A helical surface that mixes glutamates and lysines with a few nonpolar side chains poses a problem of chemical matching. Charged groups give up water when they are covered, and a binder must repay that cost with well-placed partners. The target here, a nuclear transport factor 2 family protein from an unclassified Aureispira, presented such a site to an antibody Fv.

Target sequence: MKNLLLGSILCFAISVDSAVANTNPIKAIVEAVENFASNADQQNVAKMEKTLHKDFRAVLNQLFGSKEVSITNKESYLELLKAKKIGGDTRIVTINSVDIQGKNAFVKATFKGKKLNFNTYLLLVEEEKGLWKIISDTPLITTVE

Starting design: VH: EVQLQQSGPELVKPGASVKMSCKASGYNFANLSMHWVKQKPGQGLEWIGYILAKFNKTKYNEKFKGKATLTSDKSSSTAYMELSSLTSEDSAVYYCARLITNNYWGQGTLVTVSA VL: DIVMTQSPATLSVTPGDRVSLSCRASQSVGESLHWYRQKSHESPRLLIKYADTLASGIPSRFSGSGSGSDFTLSINSVEPEDVGVYYCQNSKEDPYTFGSGTKLEIK

In silico complex, binder last:
């Protein structure tokens, strides 16, 4: 399955291609990404715990003037959220692309907040049929103009 | 492997202070909160507070404000708790713990306040 | 402060029994509720996190349910090693209060 047709947003809407018979992984993947954004916006640690894979990593590359890569694992990410050091915005989610290979999904998404924009690459894994977890987040974070 | 090694038992007089330690290893100490929990003999668990060393952020149960002071030393990966103005009500085992995430507890520090 | 009320205070059972322990919060904690077991002379050990998620290394006979203010820990077939005191804990907001405990005994 390929995402070569980025213009395929139009094809997807009414497409008669129901090749994905009893499974619609795109819906579950999009819901996981939307939950990832909304649970951070609401700073809901309990729901975020269930959204993230146990081996989740955020990769923060040279953000806000830093010259370093910062790796944040699941436990540290949840601590930051609980301490209200991250999250708490109201962001609009746009899914730019979804690329699915078996039980892996790579998603490019934009989270447009009131002060910050997030252009992020998300990796998801299917832990059991229909249950997708966020395992990696690599955002570009910029200020709203 | 994660380990939380607490300082040894303390026998102290009423009105004194005691400072106990919790040395962490096997993870990035500064990034995760260290919690402290009190347990009087034969009784339940009371949450005292936490310290998050990365931001020098502390939170206290109101019951323990003025009684407990939480500090840390990032260079030695050690959290500290000082108890002041000790009374017999402070006689307990005190645990340090990484709560909820990976469930690591120290072995406890017994404090006995005896006239 | 959120008060966590556990019942019963003591539960005497025979190995193999199915048991349920209750924890009630004085106000909603959502799913921010955790269960611990403390065996005699040991530090507490996490059993269930966030209401229903089994902690690593914990046998599947343990399960948790509930949300909001009413929570249940279930053991579907009690083993002799399950003797101890069981505590629930709120992590929704400070202070992260513990319940008073339920002592599980073998008859």
């Amino acid at each position: 399955m390929k995402n070569l047709l980025l213009g395929s947003i139009l094809c997807f809407a009414i497409s008669v291609d129901s090749a994905v018979a009893n499974t619609n992984p795109i819906k579950a993947i999009v819901e996981a990404v939307e939950n990832f954004a909304s649970n951070a916006d609401q700073q809901n640690v309990a729901k975020m715990e269930k959204t993230l894979h146990k081996d989740f990593r955020a990769v923060l590359n040279q953000l806000f003037g830093s010259k370093e890569v910062s790796i944040t694992n699941k436990e540290s990410y949840l601590e930051l959220l609980k301490a209200k050091k991250i999250g708490g915005d109201t962001r609009i989610v746009t899914i730019n692309s979804v690329d699915i290979q078996g039980k892996n999904a790579f998603v490019k998404a934009t989270f447009k907040g009131k002060k910050l924009n997030f252009n992020t690459y998300l990796l998801l894994v299917e832990e059991e049929k229909g249950l997708w977890k966020i395992i990696s987040d690599t955002p570009l974070i910029t200020t709203v103009e | 492997e994660v380990q939380l090694q607490q300082s040894g038992p303390e026998l102290v007089k009423p009105g004194a202070s005691v400072k106990m330690s919790c040395k962490a290893s096997g993870y990035n100490f500064a990034n995760l909160s260290m919690h402290w929990v009190k347990q009087k003999p034969g009784q339940g668990l009371e949450w005292i507070g936490y310290i998050l060393a990365k931001f020098n952020k502390t939170k206290y149960n109101e019951k323990f404000k003025g009684k407990a002071t939480l500090t840390s030393d990032k260079s030695s990966s050690t959290a500290y708790m000082e108890l002041s103005s000790l009374t017999s009500e402070d006689s307990a085992v005190y645990y340090c713990a990484r709560l909820i995430t990976n469930n690591y507890w120290g072995q406890g520090t017994l404090v006995t306040v005896s006239a | 402060d959120i008060v966590m009320t556990q019942s019963p205070a003591t539960l005497s059972v025979t190995p193999g029994d199915r048991v349920s322990l209750s924890c009630r919060a004085s106000q909603s904690v959502g799913e921010s509720l955790h269960w611990y077991r403390q065996k005699s002379h040991e530090s507490p050990r996490l059993l269930i996190k966030y209401a229903d998620t089994l902690a690593s290394g914990i046998p599947s006979r343990f399960s948790g349910s509930g949300s909001g203010s009413d929570f249940t820990l279930s053991i579907n077939s009690v083993e002799p090693e399950d003797v101890g005191v069981y505590y629930c804990q709120n992590s929704k907001e400070d202070p992260y209060t513990f319940g008073s405990g339920t002592k599980l005994e073998i008859k």

All structures and outcomes below were computed by a model, and none was tested experimentally. Numbering runs sequentially along each chain rather than following an antibody scheme. Binder residues are marked heavy or light, and all others belong to the target. Each step was made on the best design so far, called the reference.

## Step 1

With heavy N31S, F55D and R98Q, predicted affinity fell steeply, and the starting design remained the reference. Heavy Phe55 in CDR-H2 had rested against Leu80 and Lys85, while heavy Asn31 had grazed Ser76 and Glu79, and heavy Arg98 had grazed Glu75. Aspartate seemed a poor partner for leucine, but the variant could not be placed reliably enough to tell.

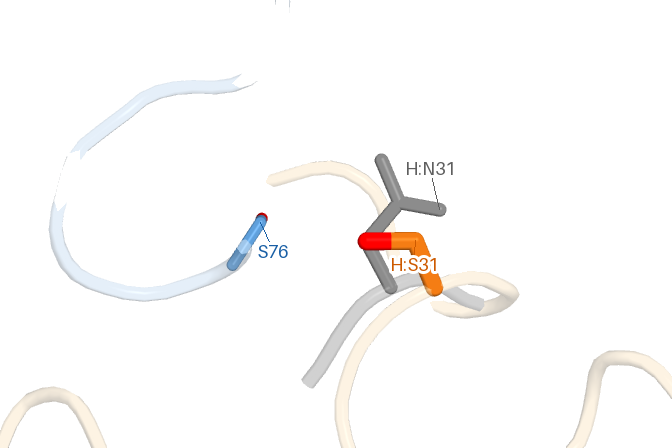
Heavy N31S is laid onto the reference pose near Ser76, with the old side chain gray, the new one orange and the target blue. Only one of the repeated predictions is pictured each time, with dashes for its possible hydrogen bonds; some don't hold up in repeat predictions, and the text doesn't count them.

## Step 2

Heavy R98H and N102R with light K49R scored far below the reference and were discarded. Heavy Asn102 in CDR-H3 had hydrogen-bonded to Glu75, and light Lys49 in the framework had formed a salt bridge with Glu49. No dependable pose emerged to show which replacement mattered.

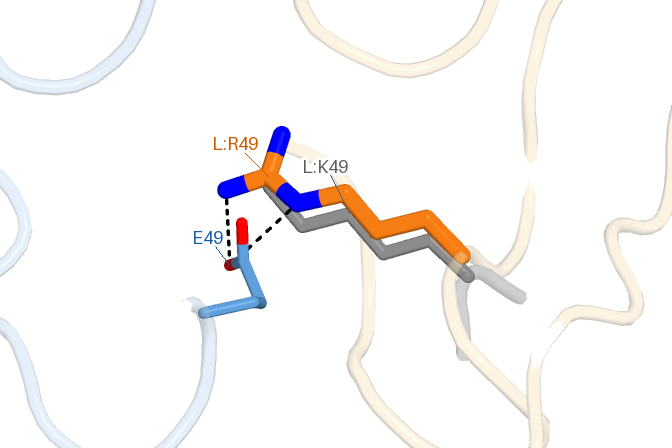
Light K49R is shown beside target Glu49.

## Step 3

Heavy N102F was predicted to be advantageous and entered the reference. The phenylalanine gave up the hydrogen bond to Glu75 and made no lasting contact itself. Around it, heavy Thr101 left Glu75, heavy Asn103 took over the hydrogen bond, and heavy Leu99 settled against Glu75 and Glu79. The benefit therefore appeared indirect, arising from a rearranged CDR-H3.

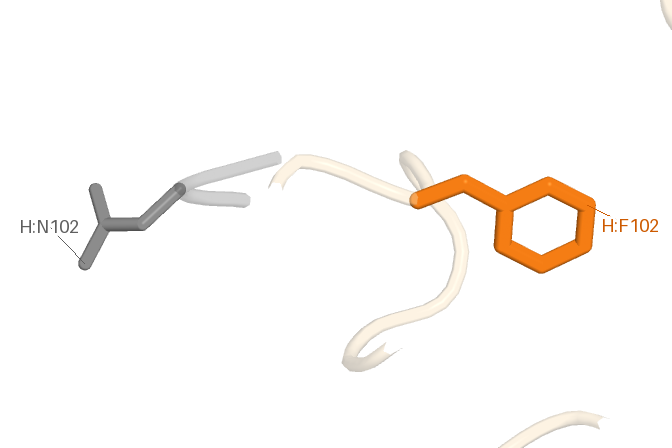
Heavy N102F is shown with the old binder laid onto the new pose and no target residue close enough to draw.

## Step 4

Predicted affinity rose with heavy L99A and I100T plus light A55E, and all three were kept. Heavy Ile100 had only brushed Glu79, whereas threonine hydrogen-bonded to it through both backbone and side chain and lay against Lys82. Heavy Ala99 surrendered most of the leucine's packing, light position 55 made no steady contact in either form, and light Lys49 lost its salt bridge. Offering a hydroxyl to a carboxylate was a plausible source of the gain, though it was not tested alone.

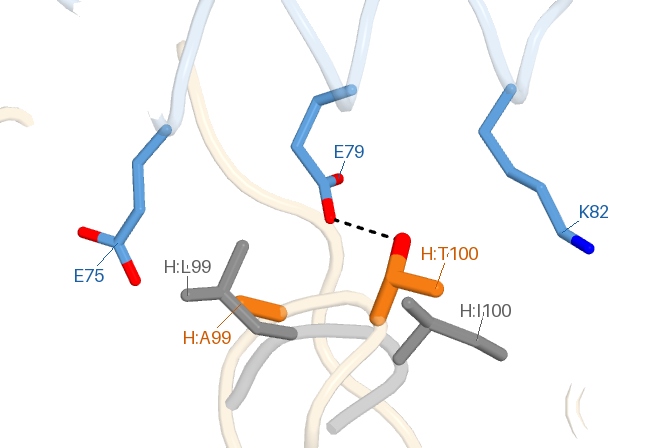
Heavy L99A and I100T are shown with target Glu75, Glu79 and Lys82.

## Step 5

Heavy K54R was predicted to be tolerated, without benefit, and was not adopted. The CDR-H2 lysine had no steady partner, and arginine, which preserved the charge, only just reached Leu80.

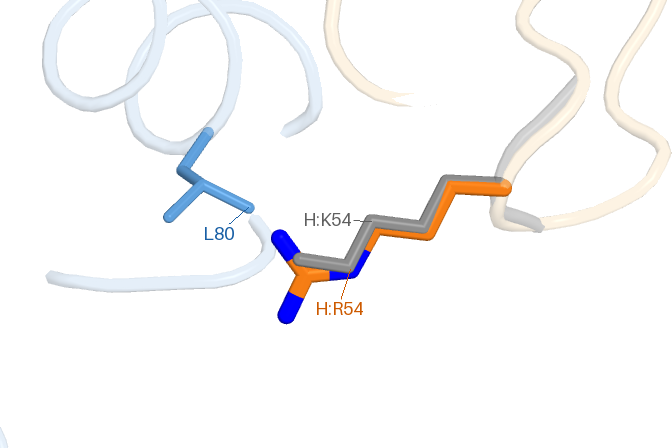
Heavy K54R is shown near target Leu80.

## Step 6

Heavy L52I with light Y50Q and D52E was expected to hurt badly and was dropped. In CDR-L2, light Tyr50 had covered Val45, Ala46 and Glu49, but glutamine no longer reached the valine. Light Glu52 preserved the salt bridge to Lys50, light Lys49 regained its bridge to Glu49, and heavy position 52 remained peripheral. Losing a broad ring over a nonpolar patch may have outweighed the recovered ion pair.

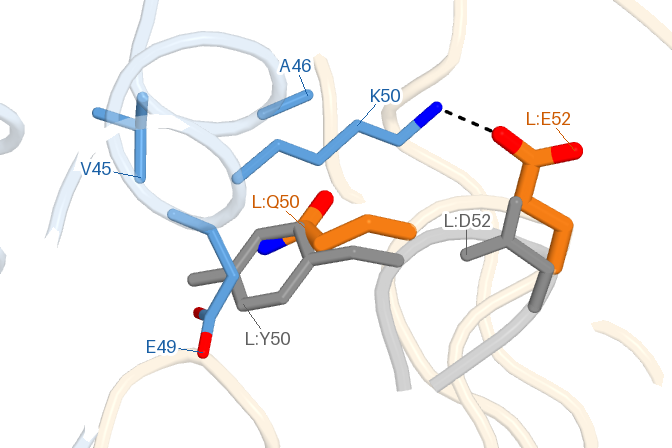
Light Y50Q and D52E are shown with target Val45, Ala46, Glu49 and Lys50.

## Step 7

On its own, heavy R98Y sent predicted affinity sharply down, so arginine stayed. In this reference, heavy Arg98 in CDR-H3 formed a salt bridge with Glu75. Tyrosine made no stable contact, and the bond from heavy Asn103 to Glu75 also vanished. The arginine probably both countered the carboxylate's charge and supported the neighboring hydrogen bond.

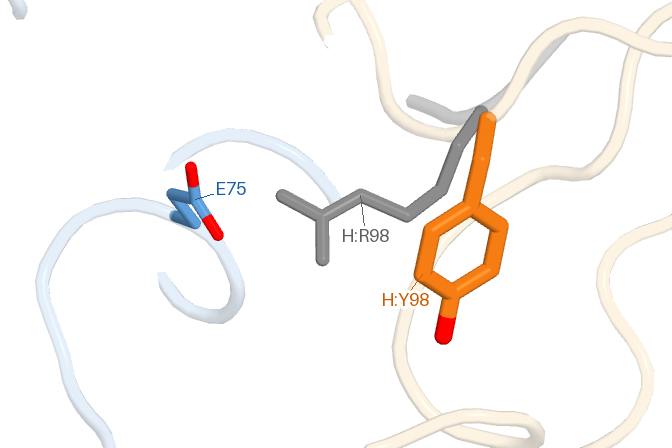
Heavy R98Y is shown with target Glu75.

## Step 8

The variant carrying heavy L32T, F55L and K57R scored below the reference and was set aside. Heavy Leu32 in CDR-H1 had lain across Glu75 and Glu79, which the shorter threonine scarcely reached. Heavy Leu55 still met Leu80 and Lys85, and heavy Arg57 kept the hydrogen bond to the Ala83 backbone. Added packing at Ala83 and Leu80 apparently did not compensate for the loss over the glutamates.

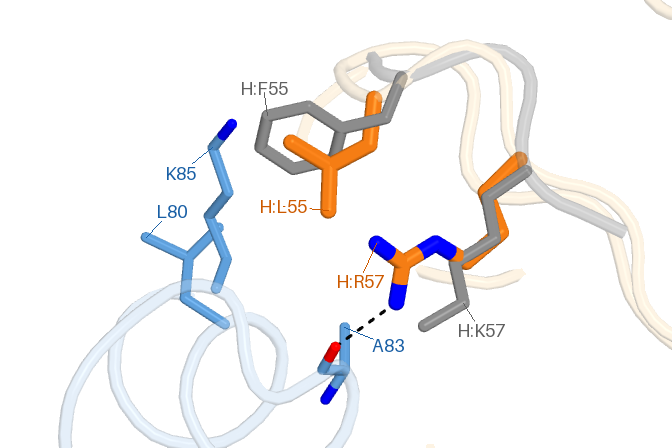
Heavy F55L and K57R are shown with target Leu80, Ala83 and Lys85.

## Step 9

Heavy K54R and K57E with light K92E were expected to help, and this variant became the reference. Heavy Glu57 exchanged the bond to the Ala83 backbone for a salt bridge with Lys85. Light Glu92 in CDR-L3 kept its backbone hydrogen bond to Lys82, and heavy Arg54 skimmed Leu80. Both charge reversals put acids near target lysines, suggesting better electrostatic matching, although their shares could not be separated.

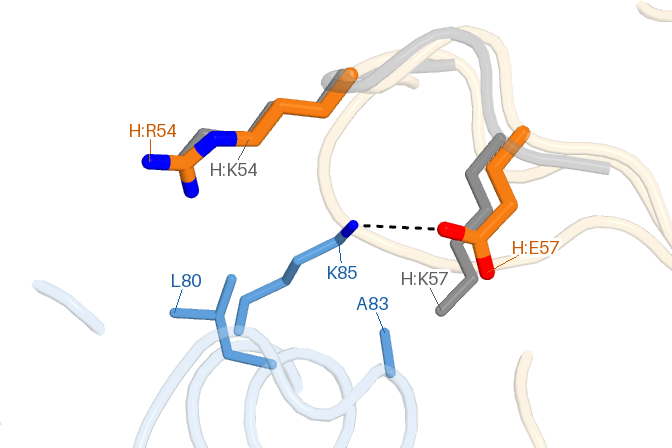
Heavy K57E and K54R are shown with target Leu80, Ala83 and Lys85.

## Step 10

Predicted affinity fell with heavy S33T and A99L plus light E92Y, and none was retained. Heavy Thr33 kept the serine's hydrogen bonds to Glu79 and added packing, heavy Leu99 pressed on Glu75 and Glu79 again, and light Tyr92 held the backbone bond to Lys82. These contacts did not explain the decline, though removing a negative charge near Lys82 may have contributed.

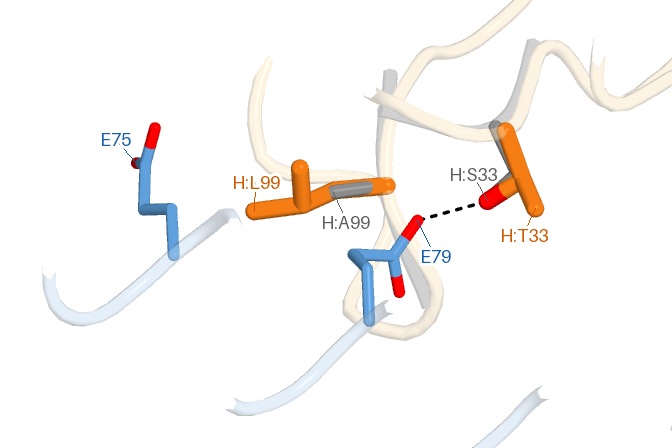
Heavy S33T and A99L are shown with target Glu75 and Glu79.

## Step 11

Heavy R54Y and R98G with light D52L were predicted to be severely damaging and were rejected. Heavy Gly98 lost the salt bridge to Glu75, and light Leu52 merely leaned on Lys50 where aspartate had paired with its charge. The links from light Glu31 to Lys47, light Thr53 to Lys50 and heavy Asn103 to Glu75 also disappeared. New hydrogen bonds to Ser76 and Glu75 seemed poor substitutes for the ion pairs.

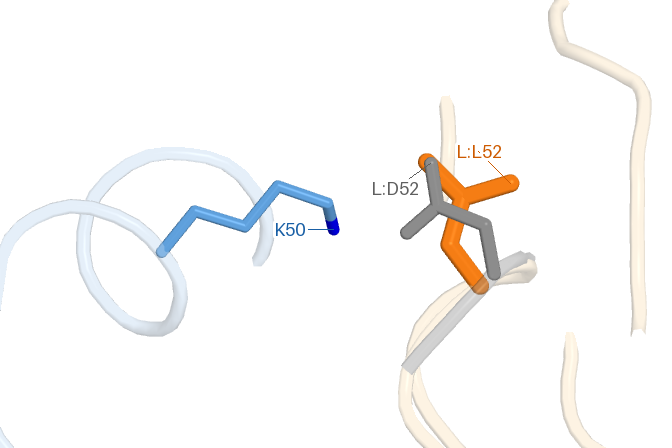
Light D52L is shown against target Lys50.

## Step 12

The reversion heavy R54K scored about level with the reference, which kept its arginine. Only a glancing contact with Leu80 was lost. Together with step 5, this implied that the gain in step 9 came from one or both charge reversals.

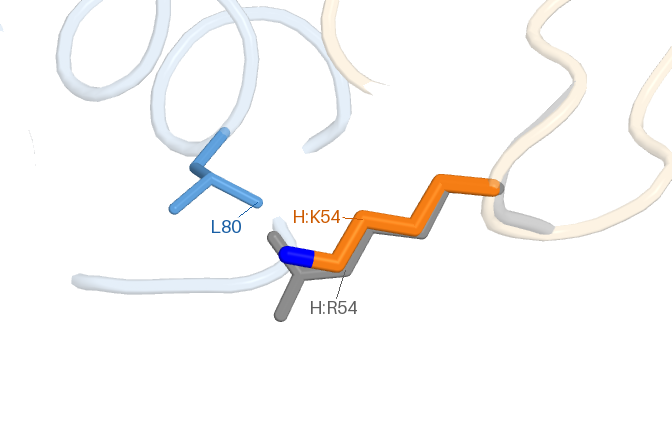
Heavy R54K is shown near target Leu80.

## Step 13

A large fall in predicted affinity followed heavy N31G and L52E with light K49W, leaving the reference unchanged. Heavy Gly31 gained a backbone bond to Ser76 and light Trp49 lay against Glu49, but light Glu31 lost its bridge to Lys47. Heavy Leu52 had sat at the edge of Glu79 and Ala83, whereas glutamate there found no partner. Repulsion from Glu79 was one possible cause.

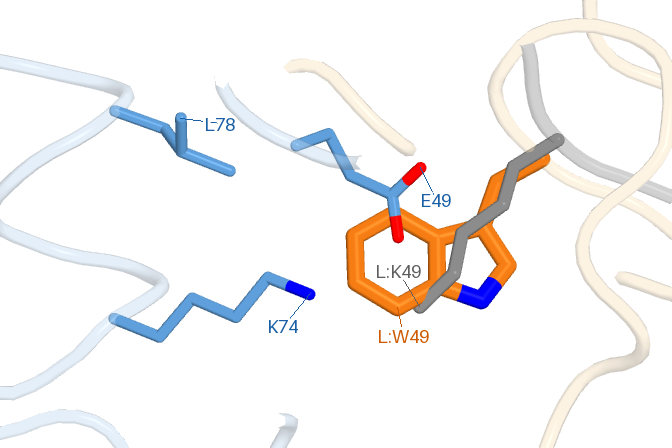
Light K49W is shown with target Glu49, Lys74 and Leu78.

## Step 14

Heavy N31S, R54L and R98N were expected to hurt and were not carried forward. Heavy Ser31 gained a hydrogen bond to Ser76, as did light Thr53 to Glu49, while heavy Leu54 and Asn98 made no lasting contact. In view of step 7, the missing salt bridge to Glu75 was the likeliest cost.

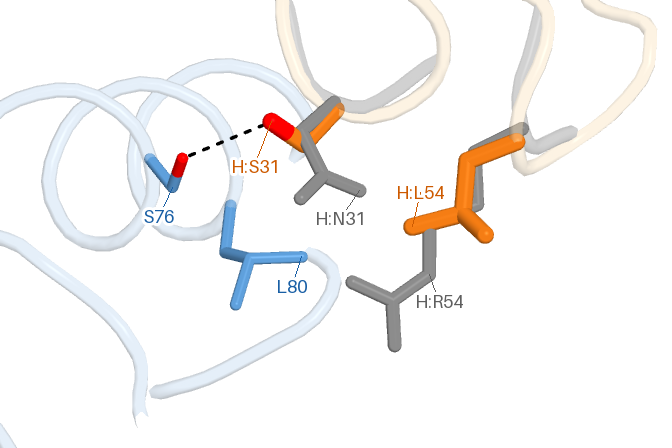
Heavy N31S and R54L are shown with target Ser76 and Leu80.

## Step 15

Combining heavy L32A with light T53Y and Y96S gave a design that scored far below the reference, and it was discarded. Heavy Ala32 hardly reached Glu75 and Glu79, light Tyr53 lost the threonine's hydrogen bond to Lys50, and light positions 92 and 96 lost touch with Lys82. Light Glu31 also switched from Lys47 to Lys50. The penalty could have come from several of these changes.

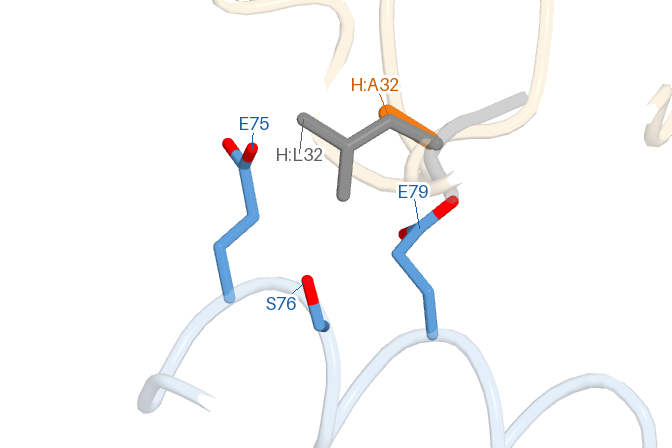
Heavy L32A is shown with target Glu75, Ser76 and Glu79.

## Step 16

Heavy N31K and L32K with light K49Y were predicted to be strongly damaging, so the reference stood. Heavy Leu32 had covered Glu75 and Glu79, while the other two positions had made only faint contacts. The variant's pose was too uncertain to interpret, but adding lysines near the acidic patch brought no predicted advantage in this combination.

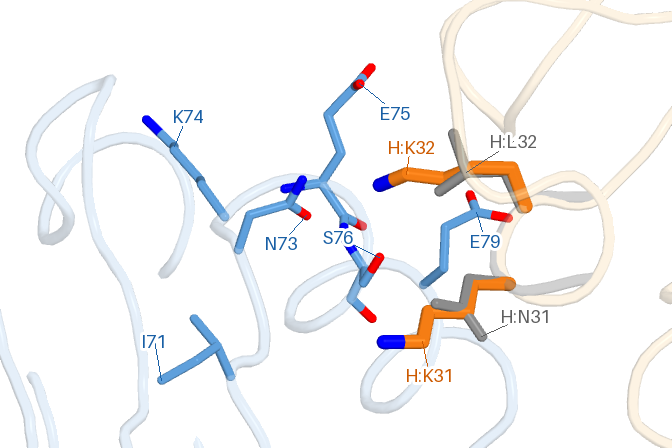
Heavy L32K and N31K are laid onto the reference pose near target residues including Lys74, Glu75, Ser76 and Glu79.

## Step 17

Predicted affinity dropped greatly with heavy L32Y, S33L and F55V, which were rejected. Heavy Tyr32 kept the packing on both glutamates and added a hydrogen bond to Ser76. Heavy Leu33, lacking a hydroxyl, held Glu79 through its backbone alone, and heavy Val55 lost Leu80 and only grazed Lys85. Either loss could have contributed.

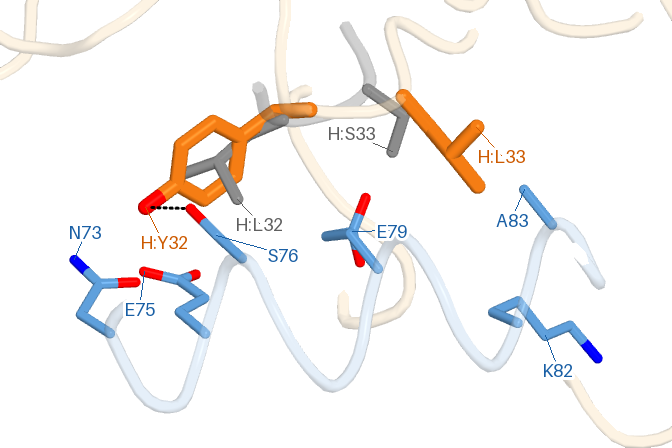
Heavy L32Y and S33L are shown with target residues including Glu75, Ser76, Glu79 and Lys82.

## The resulting design

The best design was the reference from step 9, whose predicted affinity was far above that of the start and whose interface was modelled with confidence. It carried heavy K54R, K57E, L99A, I100T and N102F, and light A55E and K92E.

Final sequence: VH: EVQLQQSGPELVKPGASVKMSCKASGYNFANLSMHWVKQKPGQGLEWIGYILARFNETKYNEKFKGKATLTSDKSSSTAYMELSSLTSEDSAVYYCARATTFNYWGQGTLVTVSA VL: DIVMTQSPATLSVTPGDRVSLSCRASQSVGESLHWYRQKSHESPRLLIKYADTLESGIPSRFSGSGSGSDFTLSINSVEPEDVGVYYCQNSEEDPYTFGSGTKLEIK

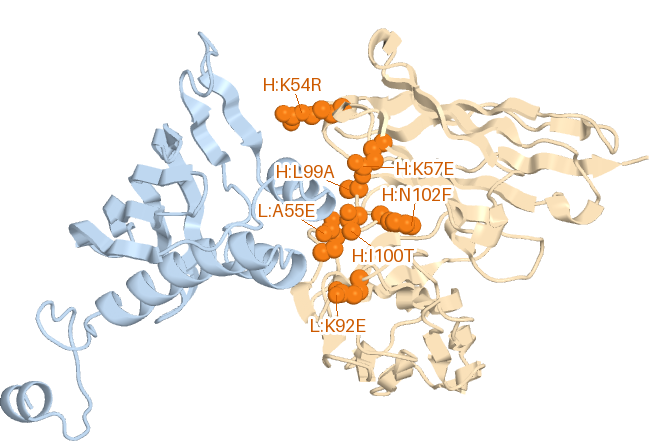
The whole complex is shown with the target pale blue, the binder pale orange and the side chains changed from the start as orange spheres.

At the target's acidic patch, the predictions favored heavy Arg98 and Asn103 for Glu75, the small hydroxyl side chains of heavy Ser33 and Thr100 for Glu79, and heavy Leu32 across both. Single replacements supported only two choices directly: heavy Arg98, and heavy Phe102, which seemed to act through loop shape.

Around the target's lysines they favored acids, pairing heavy Glu57 with Lys85, light Glu31 with Lys47 and light Asp52 with Lys50. Light Thr53 also bonded to Lys50, and the backbones of light Ser91 and Glu92 held Lys82. Aromatic rings suited the nonpolar patches, with heavy Phe55 on Leu80 and light Tyr50 on Val45 and Ala46, while heavy position 54 accepted lysine or arginine equally.

The clearest change to avoid was removing heavy Arg98. On the weaker evidence of combined replacements, the predictions also disfavored shrinking heavy Leu32, enlarging heavy Ser33, giving up either contacting ring, or trading a salt bridge for nonpolar packing.